The target was aspartate 1-decarboxylase from a candidate-phyla bacterium: MQKIILNSKIHRMLVTNKNINYEGSIEIDKEILDLSNIHEGEMVQVVNLNTGERFETYTIAGKPGSRVCALNGGAARKGEIGDLLLIMSYCIIDLDKIETHKPTILIMGEGNEVKAKK

The starting nanobody, numbered sequentially along its chain, was: EVQLQASGGGFVQPGGSLRLSCAASGYLGNIAYIGWFRQAPGKEREFVSAILLRKTEFTYYADSVKGRFTISRDNSKNTVYLQMNSLRAEDTATYYCAPDNGGNLAIDESEYDYWGQGTQVTVSS

Predicted complex (target, then binder):
Amino acid sequence: MQKIILNSKIHRMLVTNKNINYEGSIEIDKEILDLSNIHEGEMVQVVNLNTGERFETYTIAGKPGSRVCALNGGAARKGEIGDLLLIMSYCIIDLDKIETHKPTILIMGEGNEVKAKK
Amino acid sequence: EVQLQASGGGFVQPGGSLRLSCAASGYLGNIAYIGWFRQAPGKEREFVSAILLRKTEFTYYADSVKGRFTISRDNSKNTVYLQMNSLRAEDTATYYCAPDNGGNLAIDESEYDYWGQGTQVTVSS
Repeated sequence: MQKIILNSKIHRMLVTNKNINYEGSIEIDKEILDLSNIHEGEMVQVVNLNTGERFETYTIAGKPGSRVCALNGGAARKGEIGDLLLIMSYCIIDLDKIETHKPTILIMGEGNEVKAKK
Repeated sequence: EVQLQASGGGFVQPGGSLRLSCAASGYLGNIAYIGWFRQAPGKEREFVSAILLRKTEFTYYADSVKGRFTISRDNSKNTVYLQMNSLRAEDTATYYCAPDNGGNLAIDESEYDYWGQGTQVTVSS
């Protein structure tokens, strides 16, 4: 038996950019993706903490160190620059692995600096 | 149309401090960021820092100034400040402030529209 379980969570990521004319995605600084154990192309659920909007999209890697978080294409209609996001990835694991599974959690601070990793 | 006026430059010894001001006149409504750039004689204009003009705080710095410069704003005066500490000879330049032209965070001067006259900072060594 397999379960869908939280793999990673990025808490309070600030939207820095919007690009309505790009293909739909969420673009995240490569360094932040790496720290969060989220890979380019991975599906994520996004919650806009300012509006309550929820949507799914895939990630693309932004320039390392840029601290970018861009809402691209259709995702651009789900938030505004300055909004805070919750970004979650999920994994499918066997039931016998659940007790040893430990999700990666990043808590973002001012300027999209990583404040804490849990 | 927004007009931005940079001021507060001057002469300072190495290790000293200056605070630059960027006063905005006109309506800022659609502008998301105000950026600081600098240009030394014979060099290209380079990014220094940017600040988000929203309720949520966001600041961004070039590596060369991170830890020494602090960008801030005073909403009551419609003014952005650049506090420059631990100044070095390499910081000598004309400093400009400009609004973004597309609402996005950028370090490229082509993503900013308005440059004004700038203010001179000279760090004597």

Every structure and outcome here was computed rather than measured, with each swap judged by its predicted interface.

## Round 1: Position 54

We begin with tyrosine in place of the binder's Arg54, in CDR2. Its predicted effect on binding was strongly negative. Arginine had only grazed the target's Ile81, yet with tyrosine the nanobody could no longer be placed reliably. So faint a contact did not explain so large a loss.

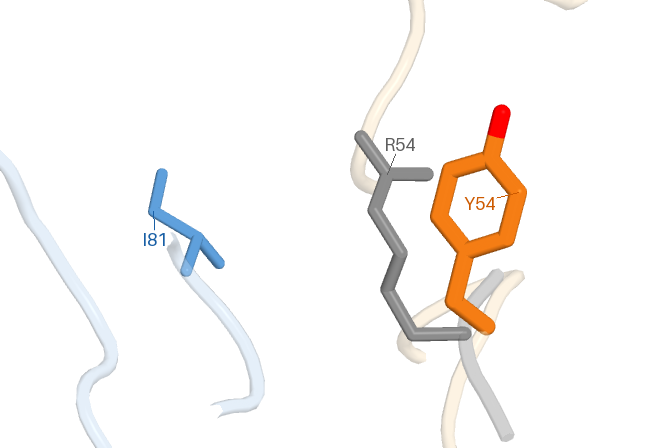
Tyrosine (orange) in place of Arg54 (gray), overlaid on the earlier pose, with the target's Ile81 in blue. In every panel, a dashed line is a polar contact in that particular model; a bond that most other predictions lack is treated as absent in the text.

## Round 2: Positions 56 and 105

Next came isoleucine in place of Thr56 and phenylalanine in place of Leu105. The modelled complex was likely far looser than with the incumbent, our best design so far, and its arrangement was uncertain.

Thr56 had rested against the target's Leu14 and Leu84 and hydrogen-bonded to the backbone of its Gly82. Leu105, in CDR3, had held the target's Thr16 and Asn17. Losing the hydroxyl or adding a bulky ring could have been responsible.

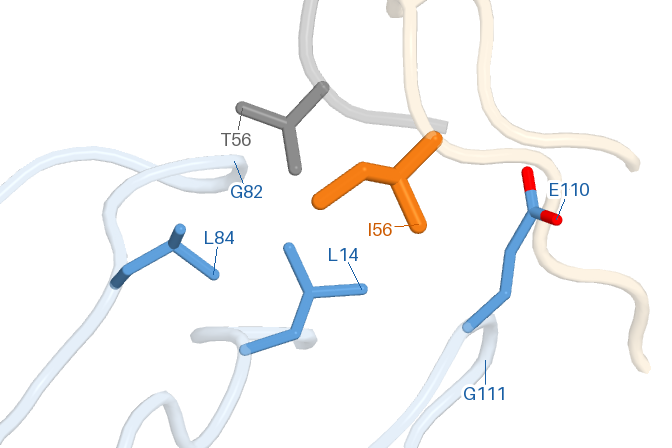
Isoleucine in place of Thr56, with the target's Leu14, Gly82 and Leu84.

## Round 3: Positions 54 and 103

With serine in place of Arg54 and arginine in place of Gly103, predicted affinity fell sharply. Both original residues had brushed the target's Ile81, and the glycine its Thr16 too. No dependable binding mode emerged. Perhaps CDR3 needed glycine's small size or flexibility, but the contacts could not settle that.

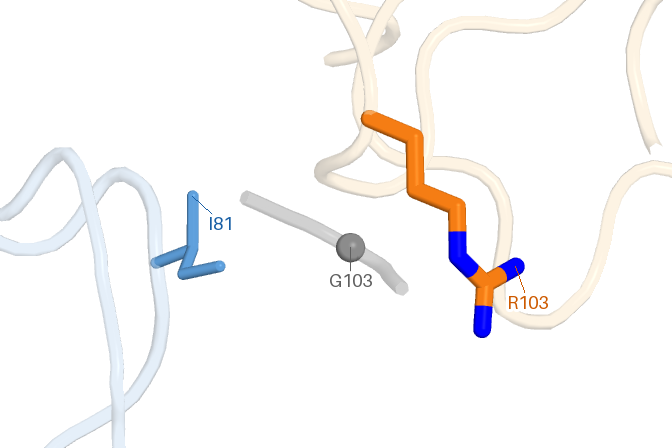
Arginine in place of Gly103, overlaid on the earlier pose, with the target's Ile81.

## Round 4: Positions 56 and 109

Phenylalanine in place of Thr56, with proline in place of Glu109, went down as a predicted improvement on the incumbent. Both were carried forward.

Phe56 gave up the hydrogen bond to the target's Gly82 but still lay against its Leu14 and Leu84, greasy partners that suit an aromatic ring. Nearby, the backbones of the binder's Glu57 and Thr59 gained hydrogen bonds to the target's Gly111 and Arg67, respectively, while binder residues Leu52, Phe58 and Tyr60 shed contacts. Position 109 had no lasting contact before or after, though proline may have stiffened CDR3. We cannot credit either swap alone.

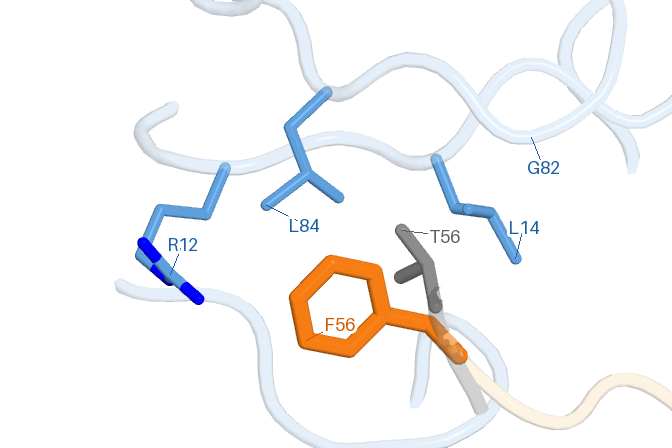
Phenylalanine in place of Thr56, with the target's Arg12, Leu14, Gly82 and Leu84.

## Round 5: Positions 32 and 58

Proline in place of Ala32, together with leucine in place of Phe58, seemed to hurt predicted binding badly. Ala32 had merely skimmed the target's Ile81, whereas Phe58 had nestled among its Leu14, Thr16, Arg67 and Gly111. The variant found no convincing placement. Leucine may have underfilled that space, or proline may have distorted CDR1.

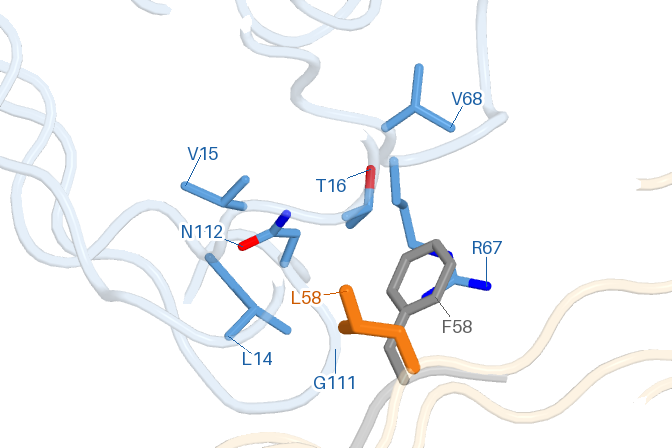
Leucine in place of Phe58, overlaid on the earlier pose, with target residues including Leu14, Thr16, Arg67 and Gly111.

## Round 6: Positions 33 and 57

Now take phenylalanine in place of Tyr33 and aspartate in place of Glu57. The computed effect on binding was heavily negative, leaving no trustworthy pose.

Tyr33 had hydrogen-bonded to the backbone of the target's Thr16, which phenylalanine's side chain cannot do. Glu57 had paired backbones with the target's Gly111 while sitting against its like-charged Glu110, and aspartate kept that charge on a shorter arm. The missing hydroxyl was a plausible cause, but it was never tested alone.

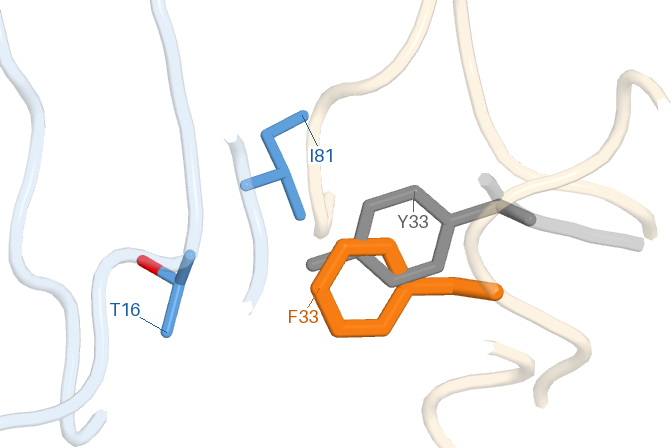
Phenylalanine in place of Tyr33, with the target's Thr16 and Ile81.

## Round 7: Positions 28 and 56

With threonine in place of Leu28 and serine in place of Phe56, the complex was expected to be much looser than the incumbent's. Its geometry was unresolved. Serine offered little to replace the ring's cover of the target's Leu14 and Leu84. Leu28 had no persistent target contact, but might have supported the shape of CDR1.

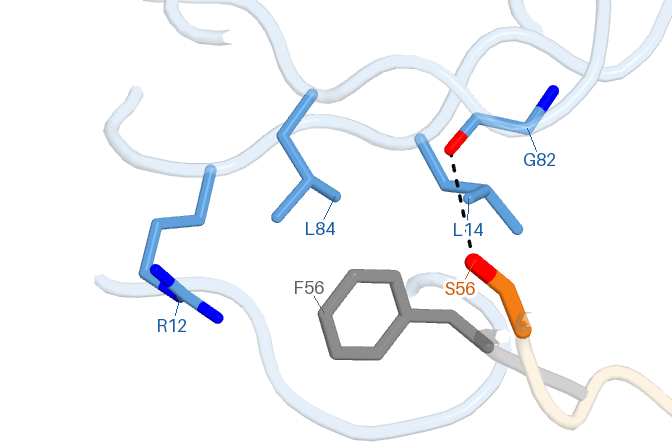
Serine in place of Phe56, with the target's Arg12, Leu14, Gly82 and Leu84.

## Round 8: Position 59

Tryptophan in place of Thr59 registered as a predicted gain, and this design became the incumbent.

The backbone hydrogen bond to the target's Arg67 survived, and the new ring added packing against its Glu110 and Gly111. Meanwhile, the binder's Leu52 took over contact with the target's Leu14 from Phe56 and Phe58. This swap came alone, so it earned the credit, probably because the broad indole covered surface that threonine could not reach.

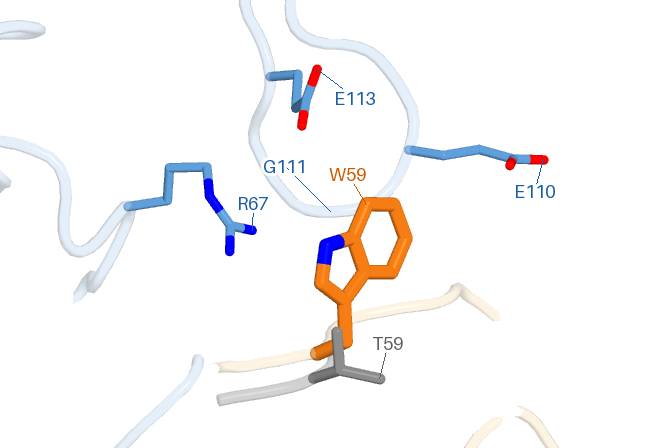
Tryptophan in place of Thr59, with the target's Arg67, Glu110, Gly111 and Glu113.

## Round 9: Positions 103 and 104

After valine went in place of Gly103 and glutamine in place of Asn104, modelled affinity was greatly reduced.

Asn104 had leaned on the target's Asn17 and hydrogen-bonded to its Lys18 backbone and to its Asn19. Glutamine only grazed them, valine made just glancing contact, and the binder's Leu105 lost its bond to the target's Asn17. Hydrogen bonds demand precise geometry, so a longer amide or a less flexible neighbour could have misaligned the loop.

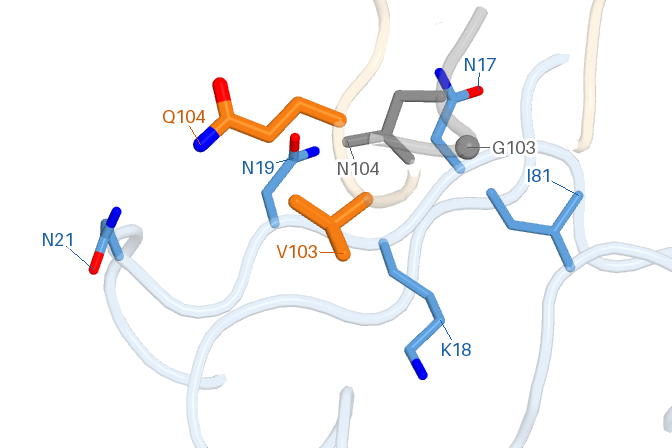
Glutamine in place of Asn104 and valine in place of Gly103, with the target's Asn17, Lys18, Asn19 and Ile81.

## Round 10: Positions 56 and 58

Proline in place of Phe56, with tryptophan in place of Phe58, appeared very damaging to predicted binding.

Position 56 let go of the target's Leu84. Trp58 touched the target's Leu14, Thr16 and Gly111, but no longer its Arg67. Between the swaps, the binder's Glu57 lost its backbone pairing with the target's Gly111, suggesting that the proline, the larger ring or both had displaced this stretch of CDR2.

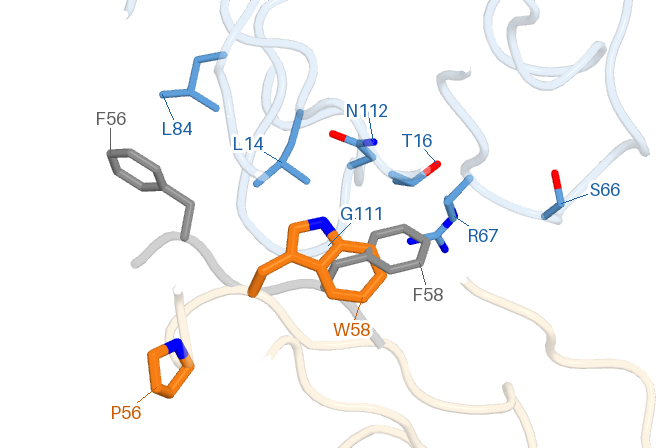
Tryptophan in place of Phe58 and proline in place of Phe56, with the target's Leu14, Thr16, Arg67, Leu84 and Gly111.

## Round 11: Positions 56 and 59

Serine in place of Phe56 and threonine in place of Trp59 had a negative predicted effect. Ser56 touched the target's Leu14 instead of its Leu84. Thr59 kept the backbone bond to the target's Arg67 but lost the packing on its Glu110 and Gly111, so reduced coverage was a likely cause.

Notice that this variant differed from round 7's only in retaining Leu28, and it still had a defined pose. That hinted that the swap at 28 had contributed to the earlier loss.

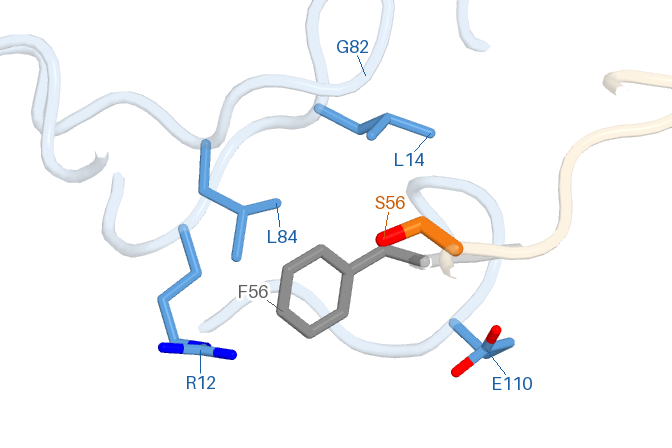
Serine in place of Phe56, with the target's Leu14, Gly82, Leu84 and Glu110.

## Round 12: Position 56

With tyrosine in place of Phe56, the modelled complex was likely about as tight as before. Either ring lay against the target's Leu84, and the added hydroxyl apparently brought little benefit or cost. The incumbent kept its phenylalanine.

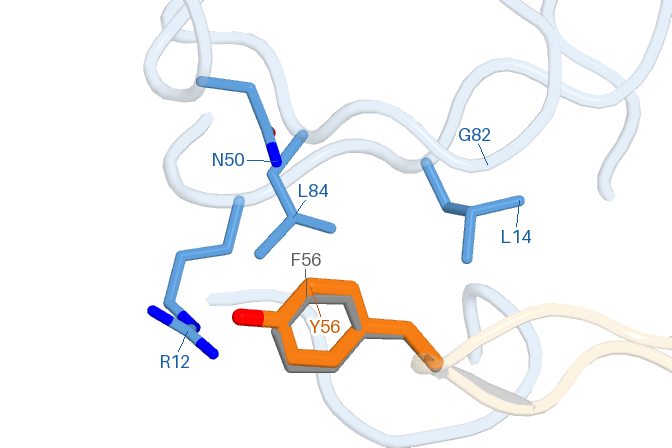
Tyrosine in place of Phe56, with the target's Arg12, Leu14, Asn50 and Leu84.

## Round 13: Position 105

Predicted affinity dropped with lysine in place of Leu105. Leucine's backbone had hydrogen-bonded to the target's Asn17, which lysine scarcely reached. Contacts also shuffled around the target's Ile81 and Leu14, and the binder's Trp59 came away from the target's Glu110. Since lysine has the same backbone, leucine's side chain probably helped position the loop.

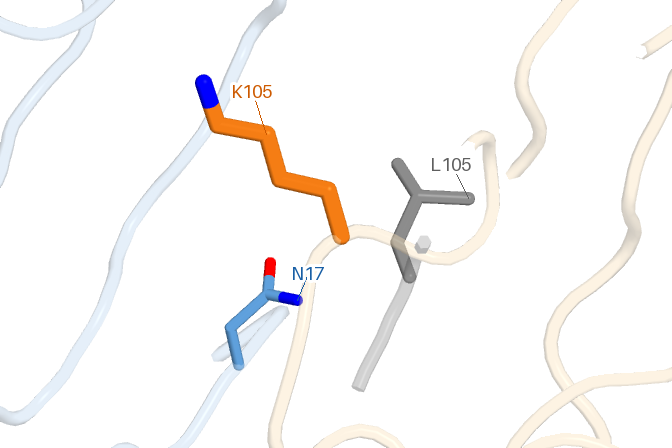
Lysine in place of Leu105, with the earlier binder overlaid on the new pose beside the target's Asn17.

## Round 14: Position 59

Lysine in place of Trp59 counted as a predicted step back from the incumbent. The backbone bond to the target's Arg67 remained, but the packing against its Glu110 and Gly111 disappeared. You might expect a positive charge to suit the target's nearby Glu110 and Glu113, yet no salt bridge appeared. Broad contact seemed to matter more here than charge.

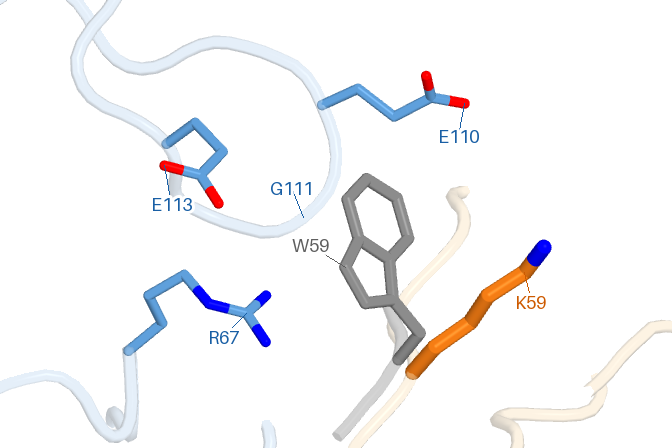
Lysine in place of Trp59, with the target's Arg67, Glu110, Gly111 and Glu113.

## Round 15: Positions 57 and 100

Alanine in place of Glu57, with proline in place of Asp100, seemed to help predicted binding, and both were kept.

Ala57 preserved the backbone pairing with the target's Gly111 and settled against its Glu110, without bringing a like charge alongside. Relief of repulsion was therefore a reasonable explanation. Position 100 made no stable target contact either way, but proline might have steadied CDR3, so the credit could not be divided.

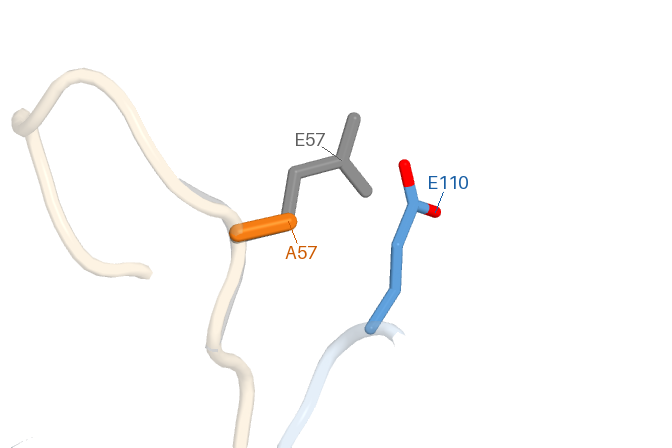
Alanine in place of Glu57, with the target's Glu110.

## What the predictions favored

That last incumbent was the best overall, predicted to bind far better than the start. It carried Phe56, Ala57, Trp59, Pro100 and Pro109: EVQLQASGGGFVQPGGSLRLSCAASGYLGNIAYIGWFRQAPGKEREFVSAILLRKFAFWYYADSVKGRFTISRDNSKNTVYLQMNSLRAEDTATYYCAPPNGGNLAIDPSEYDYWGQGTQVTVSS

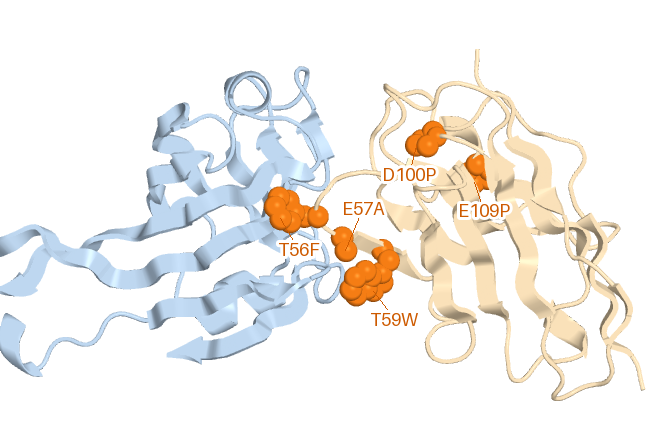
The final complex, with the target pale blue, the binder pale orange and side chains that differ from the start as orange spheres.

So what did this target want? In CDR2, the predictions favored phenylalanine or tyrosine at 56 against the target's Leu84, and a small, uncharged residue at 57 beside its Glu110. They favored phenylalanine at 58 among the target's Thr16, Arg67 and Gly111, and, most clearly, tryptophan at 59 across its Glu110 and Gly111.

Along the target's stretch from Thr16 to Asn19, they favored keeping the hydrogen bonds from the binder's Tyr33, Asn104 and Leu105 backbone, with glycine at 103. The binder's Leu52, Arg54 and Tyr60 completed the interface. The new CDR3 prolines were never tested alone.

The clearest things to avoid were tyrosine at 54 and lysine at 59 or 105. Paired swaps also argued, less directly, against serine or proline at 56, resizing the side chain at 58, removing the hydroxyl at 33 and lengthening the amide at 104.